The target was a BolA family transcriptional regulator.

Target sequence: MAQMAMKDTISNKLQEAFTPESLQVVDESHLHEGHAGHRPGGETHFRVYIVSAAFKGKSRVDRHRMINSALAAELSGGVHALAIHAQAPGEG

Starting minibinder sequence: QNPLDIDFANPTDAQYDALLEKFESDEFAVQIIDLFSMYLVSGDEVIKKWLRKEFKEGKKYYKKVGAKDQLELVNKIEKVVNQ

Computed backbone of the complex, before any changes:
Amino acid sequence: MAQMAMKDTISNKLQEAFTPESLQVVDESHLHEGHAGHRPGGETHFRVYIVSAAFKGKSRVDRHRMINSALAAELSGGVHALAIHAQAPGEG
Amino acid sequence: QNPLDIDFANPTDAQYDALLEKFESDEFAVQIIDLFSMYLVSGDEVIKKWLRKEFKEGKKYYKKVGAKDQLELVNKIEKVVNQ
Repeated sequence: MAQMAMKDTISNKLQEAFTPESLQVVDESHLHEGHAGHRPGGETHFRVYIVSAAFKGKSRVDRHRMINSALAAELSGGVHALAIHAQAPGEG
Repeated sequence: QNPLDIDFANPTDAQYDALLEKFESDEFAVQIIDLFSMYLVSGDEVIKKWLRKEFKEGKKYYKKVGAKDQLELVNKIEKVVNQ
């Protein structure tokens, strides 16, 4: 099956929306499979580490709003959950 | 202070942050909180439809596993959204 991985799609959209100083998108779908009965779907759970000046002065909920808005199509289309770690430069 | 003991009709950003912190290990609950915060700002009917789907799935799961705080969260948000 030849198509762009969701991880890459998320990464590209966040780069375009926020021009981050650093960005890491991790596919954590396998961590939610567990040992009991979890359907292997792939690409349903992602962790995002992002540092961008766009987040300066923004509350945690506003940063979540900004990121979820940028990824609305992906979230409605199959990504079940995002773990968001969003910082402005110099916070970490 | 219990983050669930707030007026869900108009949470402050600090109250949203407290909810996000309380439920941070439950990515489904975080998604519901995020969608709700977007819905209250926008009134977007697409977000409302999405939330209603999530309420249905969330209540089913949280009742099954006995997650009382998550069930309370979903019920309180649903009450506001369905007004």

The structures described here were computed rather than measured, so every effect on binding is a prediction.

## Mutant 1: Trp50Lys

Trp50, in the binder's third helix, rested against the target's Leu75 and Ser76. Replacing it with lysine made predicted binding much stronger, and this mutant became the current lead. Lys50 donated a hydrogen bond to the backbone of target Leu75. An available backbone carbonyl probably suited a flexible, amine-tipped side chain better than a bulky ring.

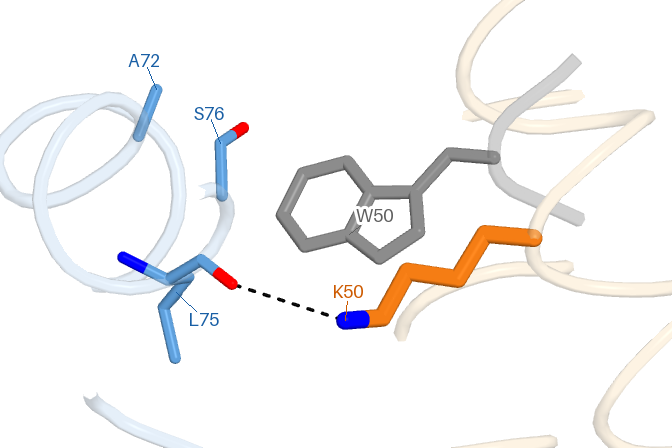
Trp50Lys beside target Ala72, Leu75 and Ser76, with the old side chain in gray, the new one in orange and target residues in blue. Dashes in these pictures mark polar contacts in a single prediction; a bond that most other predictions lack is treated as absent in the text.

## Mutant 2: Ser37Asp + Met38Gln

In the binder's second helix, Ser37 hydrogen-bonded to target Arg65, while Met38 lay against target Arg65 and Asn68. The double change was predicted to bind more weakly. Asp37 formed a salt bridge with that arginine, but Gln38 only grazed the asparagine. The lost methionine packing may have outweighed the new charge pair, although neither change was tried alone.

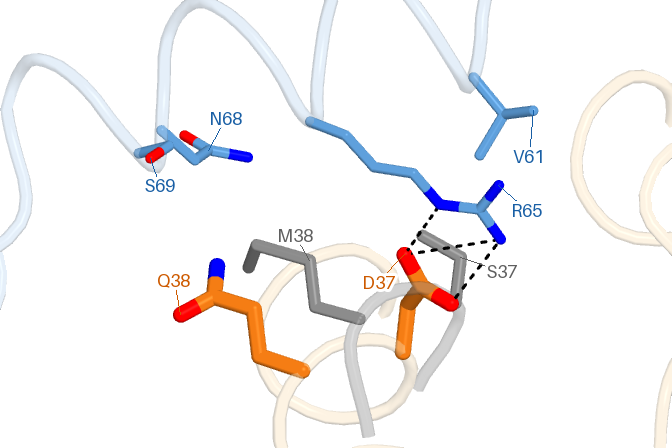
Ser37Asp + Met38Gln near target Val61, Arg65, Asn68 and Ser69.

## Mutant 3: Leu20Ile

Leu20, in the binder's first helix, nestled among target Arg60, Val61 and His64. With isoleucine there, predicted binding was far weaker. The complex could not be modeled reliably, leaving no new contacts to interpret. Isoleucine matches leucine in size but branches closer to the backbone, so this site likely depended on shape as well as hydrophobicity.

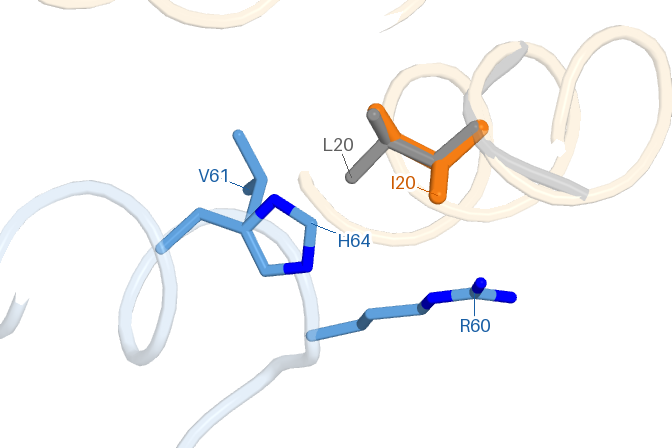
Leu20Ile overlaid on the current lead's pose, with target Arg60, Val61 and His64.

## Mutant 4: Tyr16Trp + Glu27Leu

Binder Tyr16 touched target Val61, and binder Glu27 formed a salt bridge with target Arg47 while lying near the like-charged target Glu28. Computed binding weakened. Trp16 still met the valine, and Leu27 traded the salt bridge for contact with target His32 and Ala83. Binder Asp13 also lost its pairing with target Arg65. The added nonpolar surface apparently did not repay the lost charge interactions.

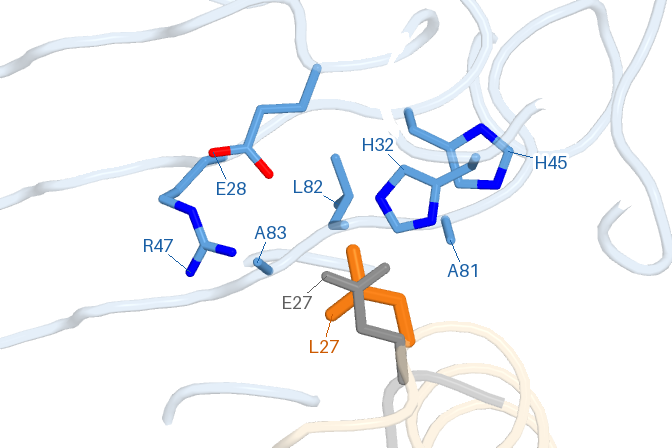
Glu27Leu among target Glu28, His32, Arg47 and Ala83.

## Mutant 5: Tyr16Glu + Glu27Pro

The same binder residues changed again: Tyr16, which covered target Val61, and Glu27, the partner of target Arg47. This pair gave much weaker predicted binding. Glu16 kept the valine contact and added a salt bridge to target Arg65, whereas Pro27 touched only target His32. Losing the aromatic ring, losing the original charge pair and placing proline in a helix could each have contributed.

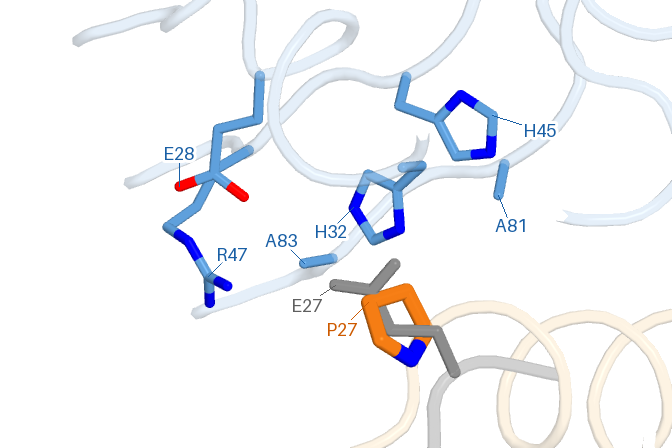
Glu27Pro with target Glu28, His32, His45 and Arg47.

## Mutant 6: Asp17Glu + Leu20Met

Binder Asp17 hydrogen-bonded to the backbone of target Arg60 and Val61, and binder Leu20 fitted against both residues and target His64. Modeled binding became far weaker. Glu17 retained the backbone bond only to the valine, and Met20 no longer touched that residue. Binder Asp13 also lost contact with target Ser59 and Val61. Though chemically conservative, the longer side chains may have unsettled a closely fitted first helix.

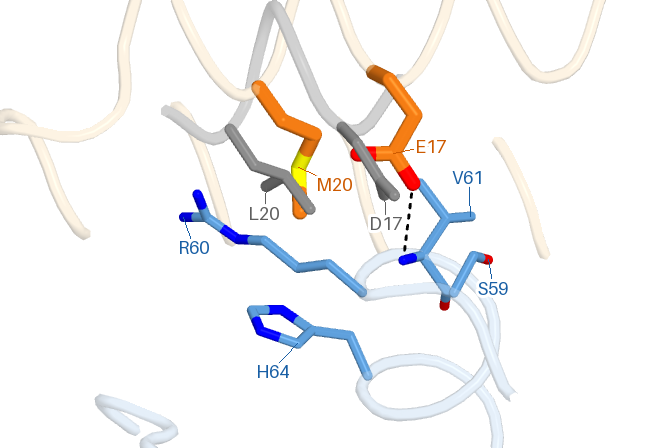
Asp17Glu + Leu20Met facing target Ser59, Arg60, Val61 and His64.

## Mutant 7: Asp13Tyr + Glu27Phe

Binder Asp13 hydrogen-bonded to target Ser59, touched target Val61 and paired with target Arg65, while binder Glu27 paired with target Arg47. The prediction was for much weaker binding. Tyr13 leaned on target Val61 and Asp62, and Phe27 spread across target His32, His45, Phe46 and Ala81 through Ala83. Neither ring could replace a salt bridge, suggesting that broader contact was a poor exchange for matched charges.

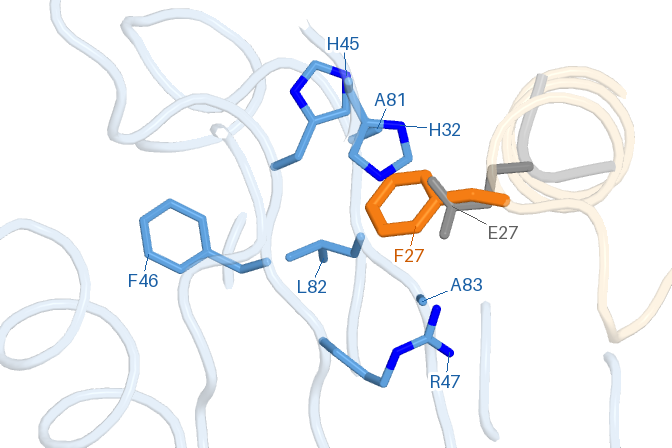
Glu27Phe amid target His32, His45, Phe46, Arg47 and Ala83.

## Mutant 8: Phe28Asp + Val41Arg

In the current lead, Phe28 had no consistent target partner, and Val41 only brushed target Arg65. Predicted binding was stronger, and both changes joined Lys50 in the current lead. Asp28 hydrogen-bonded to target His45 and His80. Arg41 formed a salt bridge with target Asp62 and lay along target Arg65 despite their shared charge. Both underused positions in the second helix had acquired polar partners, so either or both could explain the gain.

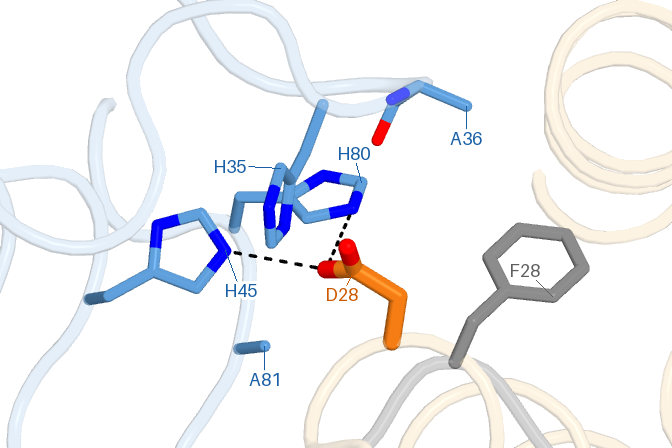
Phe28Asp near target His35, His45 and His80.

## Mutant 9: Glu27Asp + Asp34Pro

Binder Glu27 reached target Arg47 and Ala83, and binder Asp34 hydrogen-bonded to target His64 and Asn68. Together these changes left computed binding far weaker. The shorter Asp27 lost the salt bridge and scarcely reached target His32, while Pro34 touched the asparagine without hydrogen bonding. Insufficient reach was one plausible cause. Another was strain in the second helix, since proline lacks the amide hydrogen that helical bonding uses.

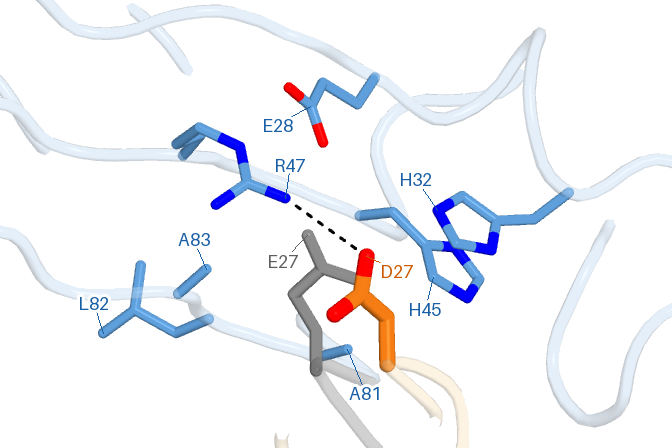
Glu27Asp beside target His32, Arg47 and Ala83.

## Mutant 10: Asp13Met + Glu27Arg

The binder's Asp13 and Glu27 formed salt bridges with target Arg65 and Arg47, respectively. Replacing both greatly weakened predicted binding. Met13 settled against target Val61 and Asp62, and Arg27 paired with target Glu28 but sat near the positive target Arg47. Binder Arg41 also lost its salt bridge. The new charge pair probably could not offset those given up.

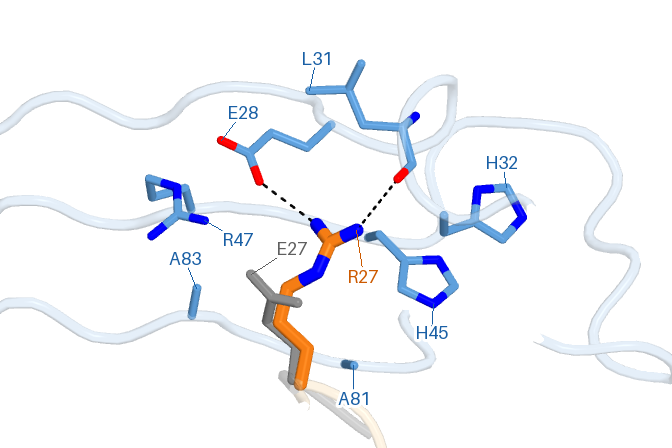
Glu27Arg with target Glu28, His32, Arg47 and Ala83.

## Mutant 11: Gln31Met

Binder Gln31 hydrogen-bonded to the backbone of target His80 and touched target Ala81. Predicted binding was essentially unchanged with methionine, so the current lead kept glutamine. Met31 rested on the histidine, binder Glu27 gained contact with target His32, and binder Lys50 lost its bond to target Leu75. Added packing seemed roughly to balance the lost hydrogen bonds.

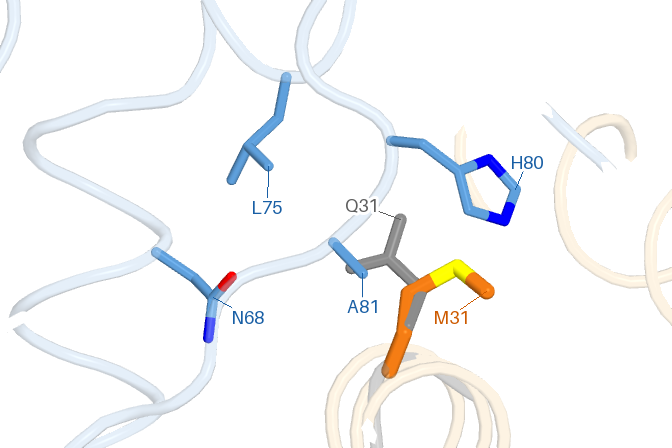
Gln31Met near target Asn68, Leu75, His80 and Ala81.

## Mutant 12: Asp28His + Met38Trp

Binder Asp28 bonded to target His45 and His80, while binder Met38 covered target Arg65 and Asn68. This mutant was modeled as binding much more weakly. His28 found no lasting partner, and Trp38 left the arginine to lie across target Asn68, Ala72 and Leu75. Binder Asp34 lost its bond to that asparagine. The missing carboxylate, the bulky indole or both may have been responsible.

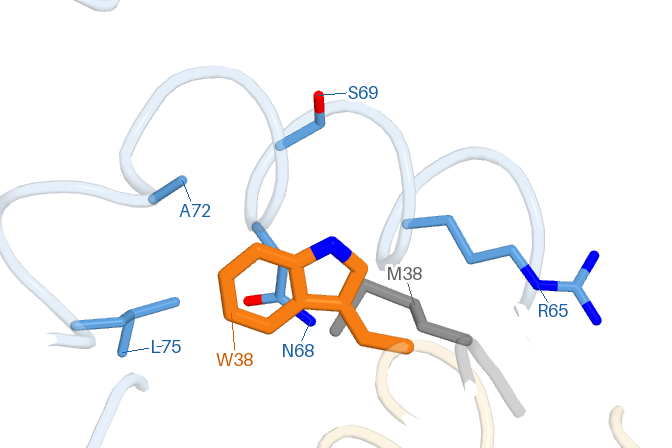
Met38Trp alongside target Arg65, Asn68, Ala72 and Leu75.

## Mutant 13: Glu27Lys

Here binder Glu27, which paired with target Arg47 near target Glu28 and Ala83, changed alone. Reversing its charge made predicted binding weaker. Lys27 formed a salt bridge with target Glu28 and touched target Leu82 and Ala83, but brought positive charge close to the arginine. With both an acid and a base nearby, this position apparently gained more by pairing with the base.

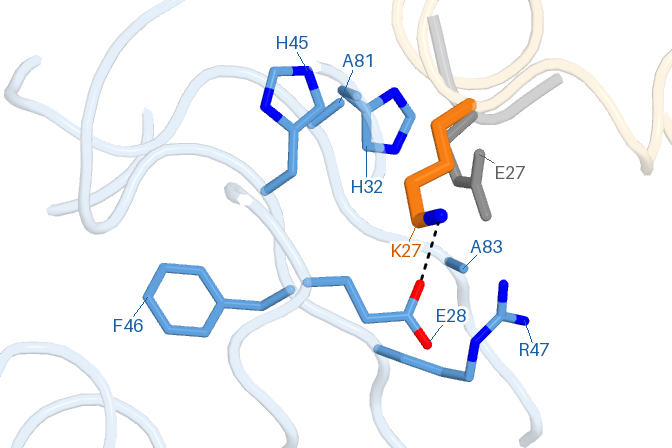
Glu27Lys among target Glu28, His45, Arg47 and Ala83.

## Mutant 14: Asp13Ser + Glu21Lys

Binder Asp13 engaged target Ser59, Val61 and Arg65, whereas binder Glu21 only skimmed target Arg60. Binding was predicted to be far weaker. Ser13 lost the salt bridge and hardly met the target, and Lys21 remained peripheral. The contacts pointed toward loss of the aspartate, although a new positive charge near an arginine might also have hurt.

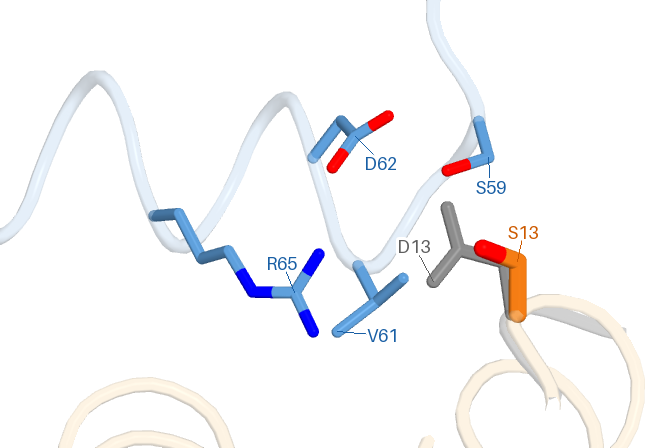
Asp13Ser facing target Ser59, Val61, Asp62 and Arg65.

## Mutant 15: Asp13Gln + Val30Leu

Binder Asp13, the partner of target Ser59 and Arg65, changed alongside binder Val30, which lightly touched target His64 and Leu82. Predicted binding weakened sharply, and no dependable placement of the binder emerged. Glutamine removed a negative charge and leucine may have crowded the interface, but there were no contacts to test either explanation.

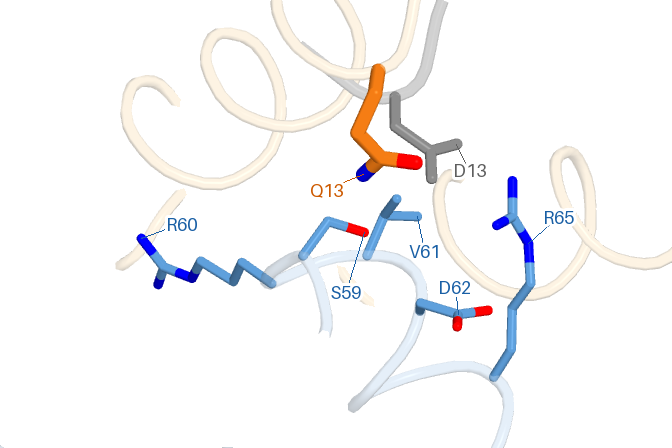
Asp13Gln superimposed on the current lead's pose, with target Ser59, Val61 and Arg65.

## Mutant 16: Tyr16His

The ring of binder Tyr16 lay against target Val61. Histidine in its place gave much weaker computed binding. His16 still touched the valine, and the only contact lost was the hydrogen bond from binder Asp13 to target Ser59. A smaller, more polar ring may have covered the valine less well, but the contacts did not explain so large an effect.

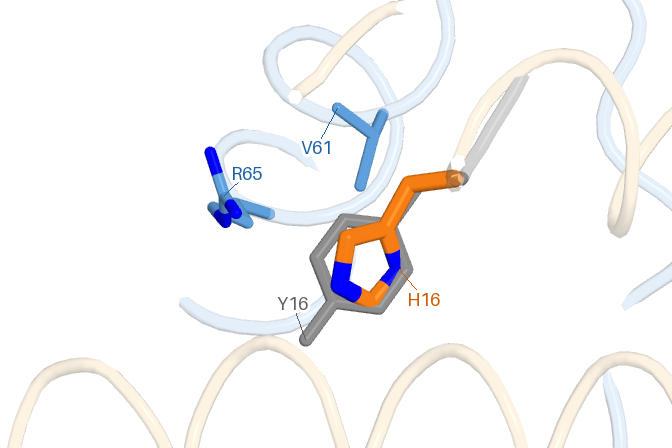
Tyr16His beside target Val61 and Arg65.

## Mutant 17: Asp34Tyr

Binder Asp34 sat against target His64 and hydrogen-bonded to it and to target Asn68. With tyrosine, predicted binding was far weaker, and the binder's position on the target became uncertain. A large ring probably could not fit where the binder's second helix closely approached the target helix.

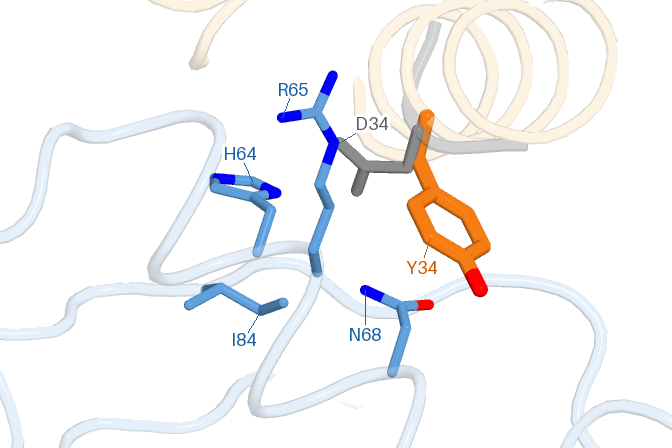
Asp34Tyr with target His64, Arg65, Asn68 and Ile84.

## Mutant 18: Asp34Val + Glu54Met

Binder Asp34 supplied hydrogen bonds to target His64 and Asn68, while Glu54, in the binder's third helix, hardly reached target His80. Predicted binding grew stronger, and both changes entered the current lead. Val34 fitted against the aspartate's former partners, and Met54 against target His80. Binder Gln31 switched its hydrogen bonding to target Asn68 and the backbone of target Leu82. Compact nonpolar packing could apparently stand in for the aspartate's polar bonds, though neither change could be credited separately.

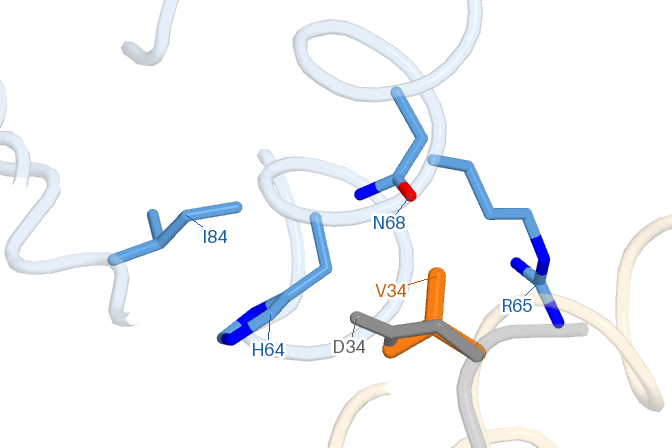
Asp34Val with target His64, Arg65, Asn68 and Ile84.

## Mutant 19: Glu57Ala

Binder Glu57 made only glancing contact with the target loop residues Ala36, Gly37 and His80. Shortening it left predicted binding about the same, and the change was not kept. Ala57 just brushed target Ala36, consistent with an edge position that contributed little.

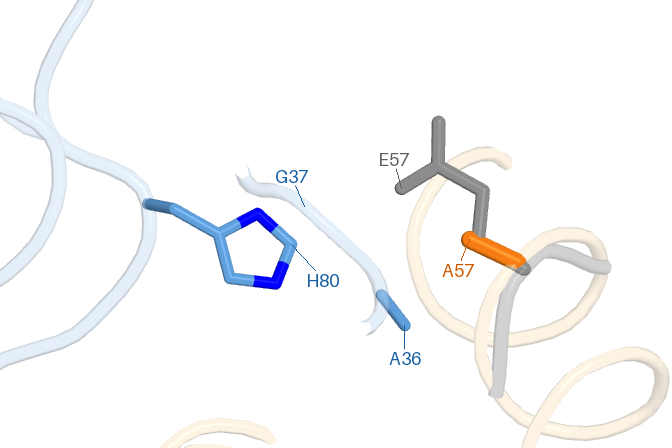
Glu57Ala near target Ala36, Gly37 and His80.

## What the predictions favored

The best design was mutant 18, carrying Phe28Asp + Asp34Val + Val41Arg + Trp50Lys + Glu54Met. Its interface was modeled with confidence, and its predicted binding was much stronger than that of the starting design.

Final sequence: QNPLDIDFANPTDAQYDALLEKFESDEDAVQIIVLFSMYLRSGDEVIKKKLRKMFKEGKKYYKKVGAKDQLELVNKIEKVVNQ

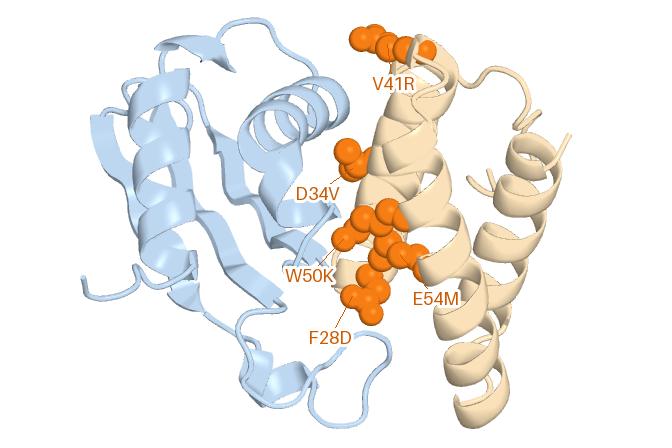
The final complex, with the target in pale blue, the binder in pale orange and side chains that differ from the start as orange spheres.

On the binder's first helix, the predictions favored Tyr16 and Leu20 against target Val61, where even histidine and isoleucine, respectively, were costly. Acids surrounded this patch: binder Asp13 paired with target Arg65, binder Glu24 paired with target Arg60, and binder Asp17 bonded to the target backbone. Every mutant lacking Asp13 fared much worse, though each carried another change.

On the second helix, they favored Glu27, an acid long enough to reach target Arg47, and Asp28 among the target's histidines. Binder position 31 accepted glutamine or methionine. Farther along, the best design placed compact Val34 against target His64 and Asn68, Ser37 and flexible Met38 against target Arg65, and Arg41 opposite target Asp62.

On the third helix, the clearest single gain came from Lys50, which ultimately donated hydrogen bonds to the backbone of target Leu75, Val79 and His80. Nonpolar Met54 lay beside it on that histidine.

The predictions argued against removing the acids that faced target arginines, putting proline in the second helix, or adding a large ring at binder position 34. Overall, they favored side chains matched in charge, reach and shape over those that simply touched more of the target.